# Minibinder variants against a PASTA domain-containing protein

The target is a PASTA domain-containing protein from Streptomycetaceae.

Target sequence: MADFVGGNVKGALMQLDPKVDVRVTDSSGQDREIGDESDWKICTQEPLPGYPPNGQVIRFGAVLIGENC

Starting binder sequence: SEEEKEAAIEAALNFDLKKATKEGVLAVLSELIKFQDYTEKELDEIEEALNKIIKAADEEAKEKIKNFLEYLKDLREKLKESQ

The two are predicted to dock like this:
Amino acid sequence: MADFVGGNVKGALMQLDPKVDVRVTDSSGQDREIGDESDWKICTQEPLPGYPPNGQVIRFGAVLIGENC
Amino acid sequence: SEEEKEAAIEAALNFDLKKATKEGVLAVLSELIKFQDYTEKELDEIEEALNKIIKAADEEAKEKIKNFLEYLKDLREKLKESQ
């Protein structure tokens, strides 16, 4: 799994196979809807960097670009 | 930081074309997506670098570069909207 942490959510999604199931959630605890993925940055990813992406689901925890993880 | 952004751009500009594999290209692209505040000049430099890399890239790496070039178009549109 490549290291997308800190990256733009849309930028990361466009590098993934379009058949891969990717779920993006607000990791700030505010439970906001993601909306435009290009406004969000990745704070956590599953699978972790360096681990094989052989699961059916990739999960990004994200915040808005101007926010801190 | 601005220094980290400049380093990511330099990595693309100085990319070793003999390493234009999926893994080598993805390492550069994953660093480039970590910055949102590229100027139009910086976007032009990145596109120029990627257009050189894609010519040397294997088929999997070409696909990643093409997808990233689409992402850059989105960044340019957002840049124009913010002006």

Every structure and every judgment about binding here comes from prediction, not measurement.

1. K64L is predicted to be advantageous relative to the starting design. In binder helix 4, K64 lies against target Q15 and hydrogen-bonds to its backbone. Leucine gives up the hydrogen bond but keeps the packing, and elsewhere binder K34 gains a salt bridge to target D3. A nonpolar side chain therefore seems sufficient beside Q15, though the benefit may be partly indirect. This variant becomes the template, the best design so far, on which further changes are made.

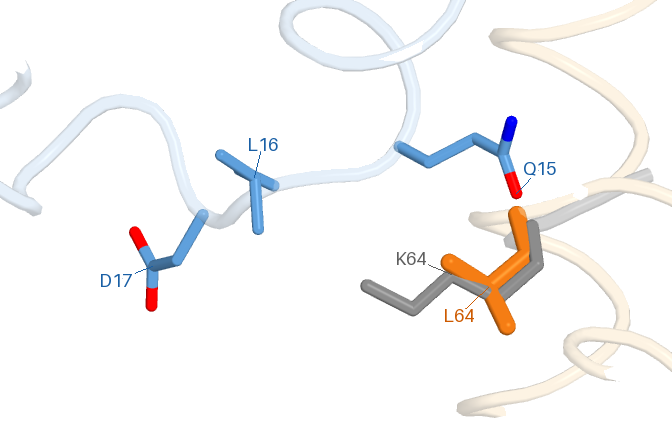
Binder change K64L beside target Q15, L16 and D17, with the old side chain in gray, the new one in orange and target residues in blue. Each close-up shows one of several predicted models, with close polar atoms joined by dashes; the description keeps to bonds found in a majority of the models.

2. S30A is predicted to be tolerated, with no clear gain or loss. Serine and alanine at this helix 2 position both rest against target F4, which suggests that the serine hydroxyl adds little to the contact. The template keeps S30.

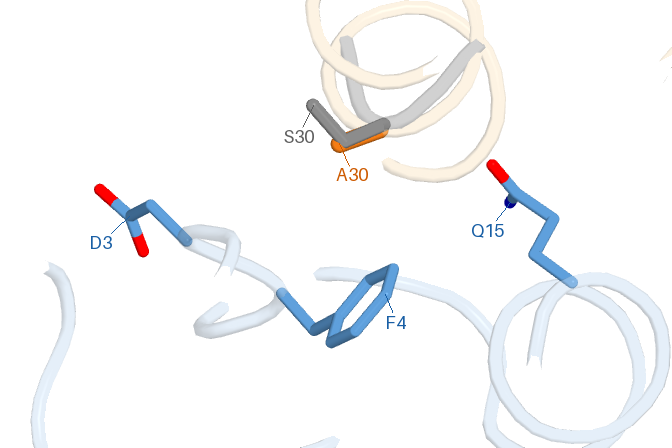
Binder change S30A with target D3, F4 and Q15.

3. L29M+Y71M is predicted to be severely damaging. In the template, L29 in helix 2 touches target Q15, while Y71 in helix 4 spreads across target N8, K10, G11 and M14. The variant cannot be placed reliably on the target, so its contacts are unknown. A flexible methionine may be a poor substitute for a broad aromatic ring, but the two changes are not tested apart. Neither is kept.

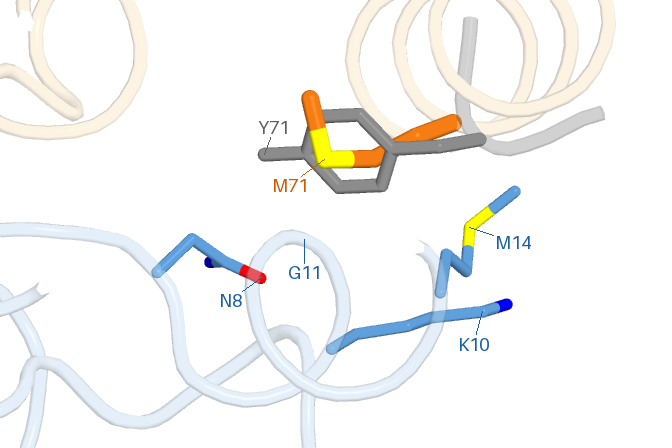
Binder change Y71M among target N8, K10, G11 and M14.

4. For K78N, the predicted effect is negative. From binder helix 4, K78 forms salt bridges with target D36 and D39 and a hydrogen bond with target S38. Asparagine, shorter and uncharged, only grazes S38. This acidic patch appears to call for both reach and positive charge, and the lysine stays.

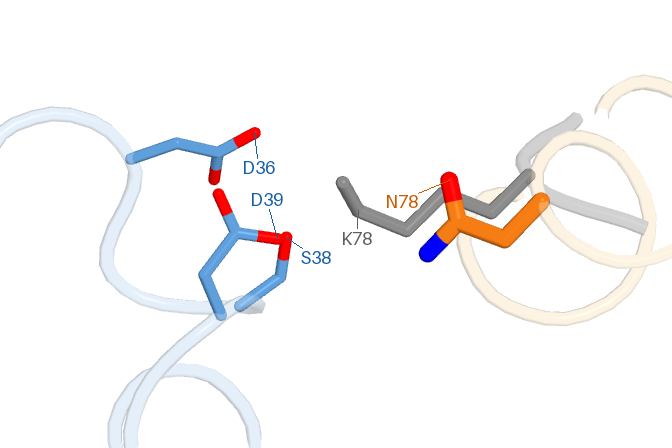
Binder change K78N facing target D36, S38 and D39.

5. I33L+Y71F+K78R is predicted to be harmful. In binder helix 2, L33 retains the packing on target F4 and G11 and the backbone hydrogen bond to target N8, but loses G7 and A12. Binder F71, lacking the tyrosine hydroxyl, still covers target N8, G11 and M14 but no longer K10. Binder R78 preserves the lysine's salt bridges and hydrogen bond. Elsewhere, binder L64 gains a backbone hydrogen bond to target Q15, and binder K34 loses touch with target G7. Thinner packing could explain the result, though no single change can be blamed. The template is unchanged.

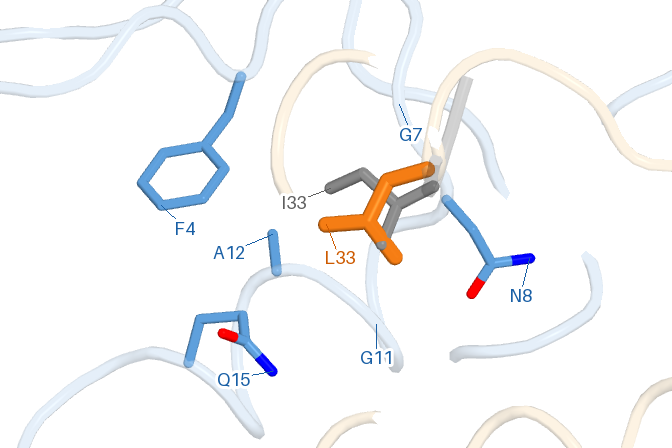
Binder change I33L with target F4, G7, N8, G11, A12 and Q15.

6. K34Q+Q36L+L64F has a strongly negative predicted effect. The template's K34 pairs with target D3 and lies over target G6 and G7. Its loop residue Q36 hydrogen-bonds to target N8 and touches target I65, and its L64 meets target Q15. No trustworthy bound arrangement emerges for the variant. Glutamine cannot form the salt bridge, a leucine side chain cannot form the hydrogen bond, and phenylalanine adds bulk, so any of the three could contribute. All are dropped.

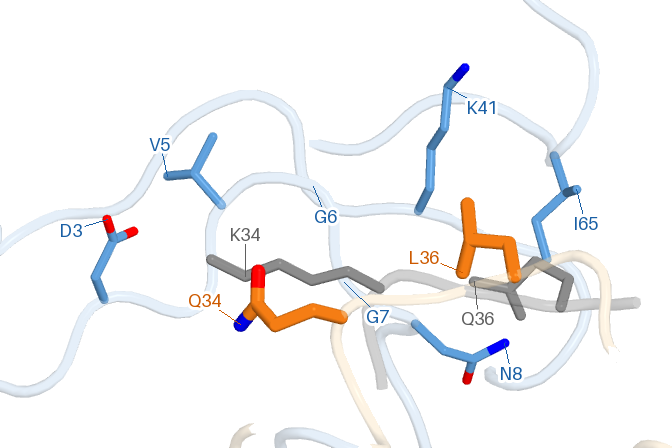
Binder changes Q36L and K34Q near target D3, G6, G7, N8 and I65.

7. L29V+Y71N+K78Y is predicted to be very harmful. The changes affect the binder residues that meet target Q15, the target surface around G11 and M14, and the acidic D36 and D39, respectively. The modelled complex is too uncertain to show what replaces those contacts. Losing the charge at binder position 78 is already unfavorable in variant 4, and removing the ring at 71 plausibly adds to the cost. The template stands.

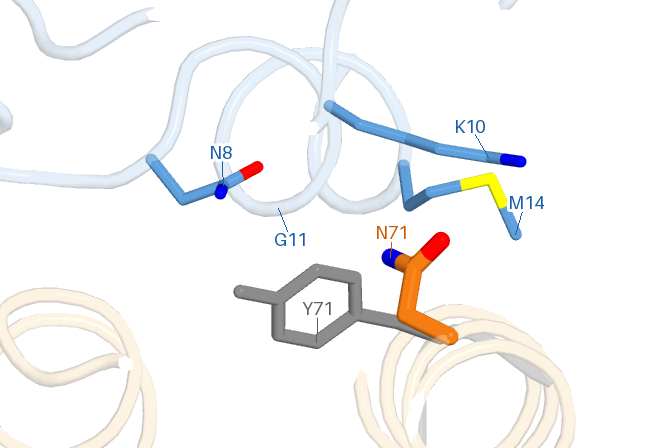
Binder change Y71N, with the variant laid onto the earlier design's pose, beside target N8, K10, G11 and M14.

8. With E3K+Q36K+L64I, the predicted effect is sharply negative. Binder E3, in helix 1, has no lasting contact with the target, whereas binder Q36 engages target N8 and I65 and binder L64 sits against target Q15. The variant has no dependable placement. A charged lysine may suit the site by N8 less well than a neutral amide, but the branched isoleucine or the charge reversal in helix 1 could also matter. None is carried forward.

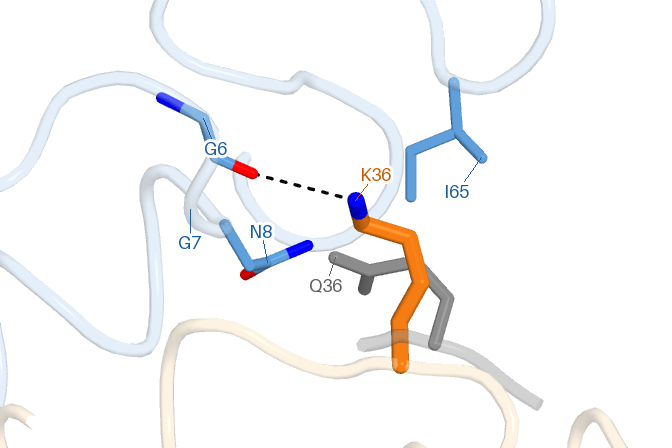
Binder change Q36K with target G6, G7, N8 and I65.

9. D74I is predicted to be helpful. D74, in binder helix 4, forms a salt bridge with target K10, and isoleucine packs against the same lysine instead. Lysine has a long hydrocarbon stem beneath its charged tip, and covering it may be worth more than an ion pair that competes with water. D74I joins K64L in the template.

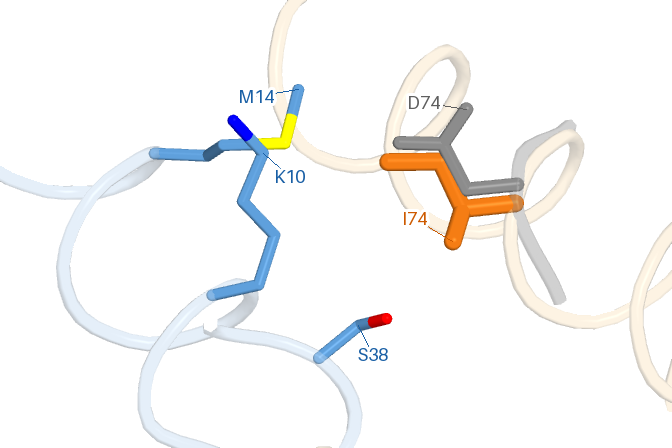
Binder change D74I near target K10, M14 and S38.

10. The predicted effect of L26M+Q36N is positive. In binder helix 2, L26 touches target A2, F4 and Q15, while methionine touches only A2. In the binder loop, N36 keeps the hydrogen bond to target N8 and the contact with target I65. Binder Y71 also gains a hydrogen bond to N8, and binder K34 loses its contact with target G7. Since methionine sheds contacts, a better fit of the shorter amide is a plausible source of the gain, but neither change is isolated. Both enter the template.

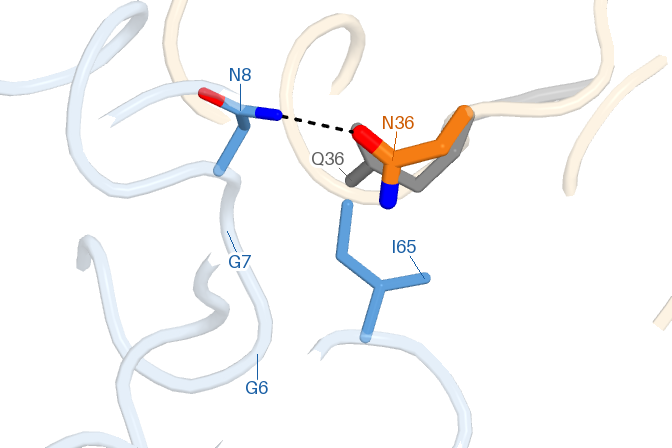
Binder change Q36N beside target G6, G7, N8 and I65.

11. E81A is predicted to be harmless, but it brings no advantage. The position lies near the end of binder helix 4, and neither glutamate nor alanine there makes a persistent contact with the target, which fits the neutral result. The template retains E81.

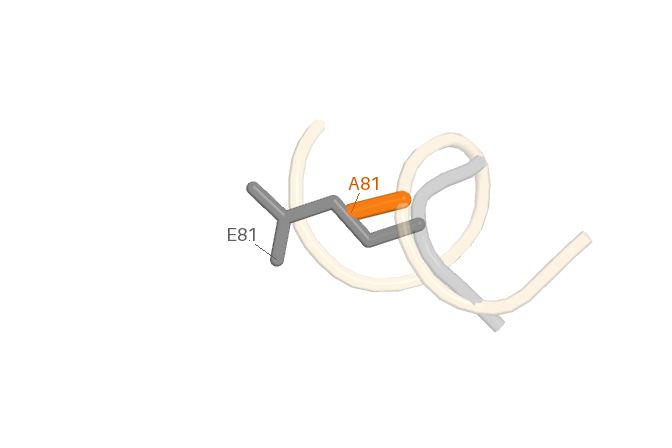
Binder change E81A, with no target residue near enough to be drawn.

12. S30A+K41E is predicted to be highly damaging. Binder A30 rests on target F4 just as serine does, and binder position 41, in helix 3, has no stable target contact before or after. The contacts do not explain the loss. Because S30A alone is tolerated on an earlier template, suspicion falls on K41E, perhaps through the binder's fold or overall charge. The pair is discarded.

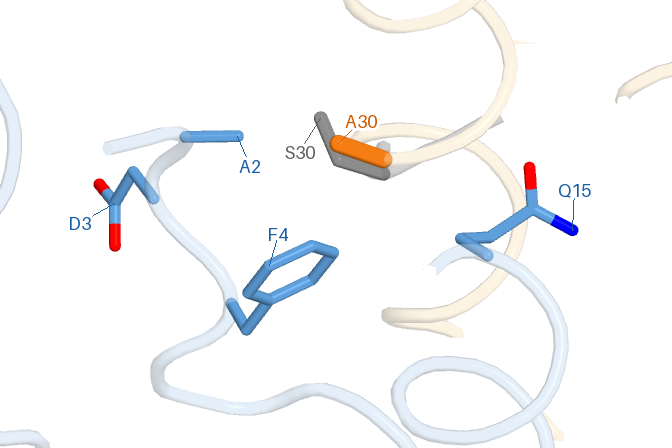
Binder change S30A with target A2, D3, F4 and Q15.

13. E63K has a negative predicted effect. Neither side chain at this position in binder helix 4 holds a contact with the target, and the only difference at the interface is that binder K34 regains its contact with target G7. That does not account for the decline, and an indirect effect of reversing the charge is only a guess. E63 stays.

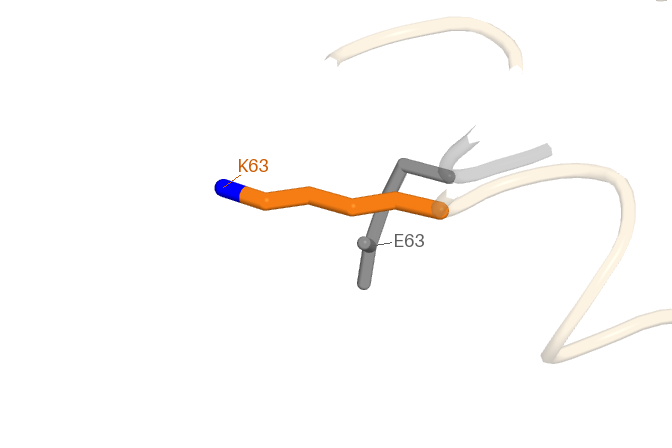
Binder change E63K, which has no target residue close enough to show.

14. K34H+L64T is predicted to be severely harmful. The template's K34 forms a salt bridge with target D3 and a hydrogen bond to its backbone. Histidine loses both and bonds to the backbone of target V5 instead, while remaining against target G6. Binder T64 still touches target Q15, but binder M26 parts from target A2. The lost positive charge and the smaller, more polar side chain at 64 are both possible causes. Neither change is adopted.

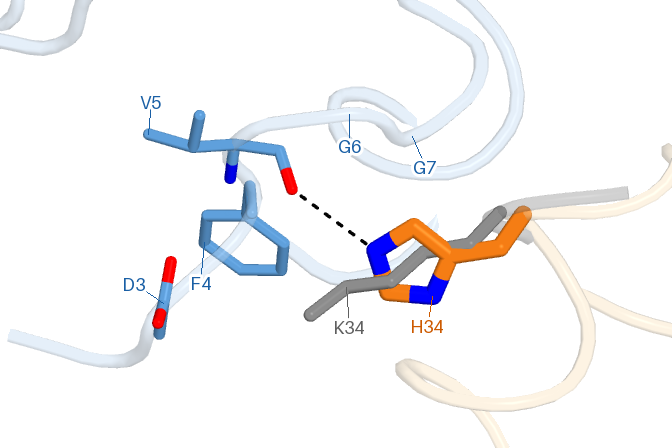
Binder change K34H along target D3, F4, V5, G6 and G7.

15. E4A+M26L+S30A is predicted to be advantageous. Restoring leucine at binder position 26 recovers the contacts with target F4 and Q15 alongside A2. Binder A30 keeps the contact with F4, and binder position 4, in helix 1, has no regular contact in either form. Fuller packing by leucine is the most visible explanation, though the other changes may share the credit. All three pass into the template.

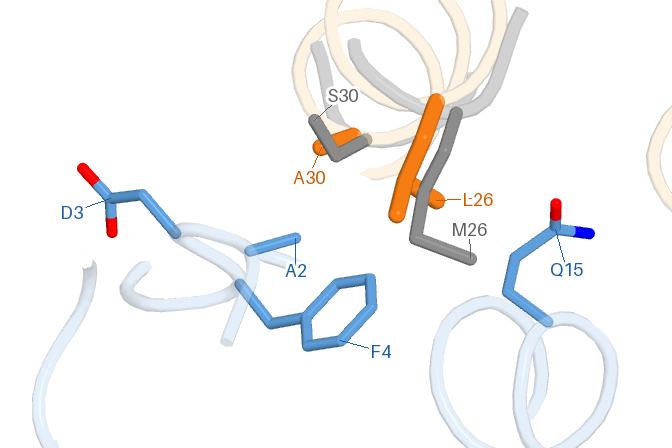
Binder changes M26L and S30A against target A2, D3, F4 and Q15.

16. I33L is predicted to be tolerated, leaving the design about level with the template. Leucine keeps the packing on target F4, G11 and A12 and the backbone hydrogen bond to target N8, but loses G7. Binder L64 gains a backbone hydrogen bond to target Q15, while binder L26 and L29 lose contact with Q15 and binder A30 with F4. The neutral result hints that the loss in variant 5 owes more to Y71F or K78R, although the templates differ. I33 is retained.

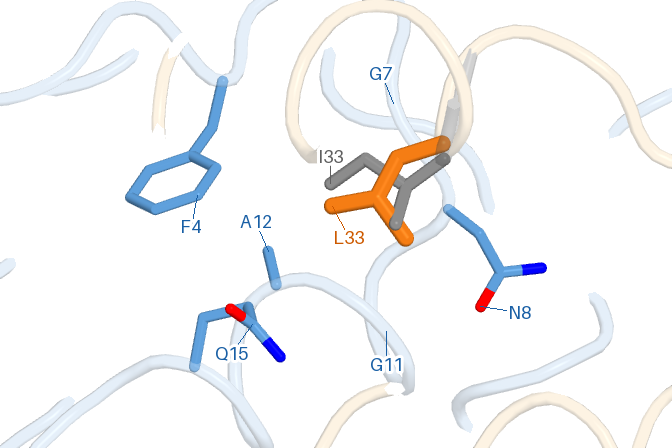
Binder change I33L among target F4, G7, N8, G11, A12 and Q15.

The best design overall is variant 15, which carries E4A+S30A+Q36N+K64L+D74I relative to the start. It is predicted to be far better than the starting design, and its interface is modelled with confidence.

Final binder sequence: SEEAKEAAIEAALNFDLKKATKEGVLAVLAELIKFNDYTEKELDEIEEALNKIIKAADEEAKELIKNFLEYLKILREKLKESQ

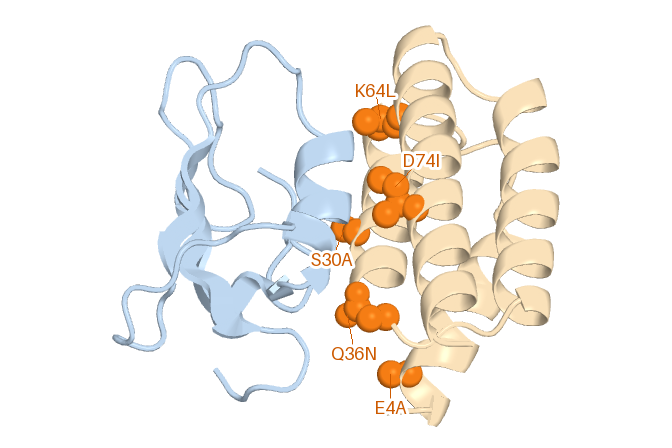
The whole final complex, with the target in pale blue, the binder in pale orange and the side chains that differ from the start as orange spheres.

The predictions favor a binder that presents a largely nonpolar face from helices 2 and 4. Leucine at binder position 26 covers target A2, F4 and Q15, and leucines at 29 and 64 also meet Q15. A small residue at 30 suits target F4. Isoleucine or leucine at 33 lies over target F4, G11 and A12 while its backbone bonds to N8. Tyrosine at 71 spans target N8, K10, G11 and M14, and at 74 isoleucine is preferred to aspartate against target K10.

Among polar groups, the predictions favor a neutral amide at binder position 36 for target N8, and lysine at 78 for target D36, S38 and D39. They also support keeping lysine at 34 by target G6, although its salt bridge to D3 is absent from the final model. They argue against a short, neutral residue at 78. They also argue against replacing binder K34, Y71 or the amide at 36, though that evidence comes only from combined changes. Charge reversals away from the interface deserve caution too, since every variant containing one is predicted to bind less well than its template.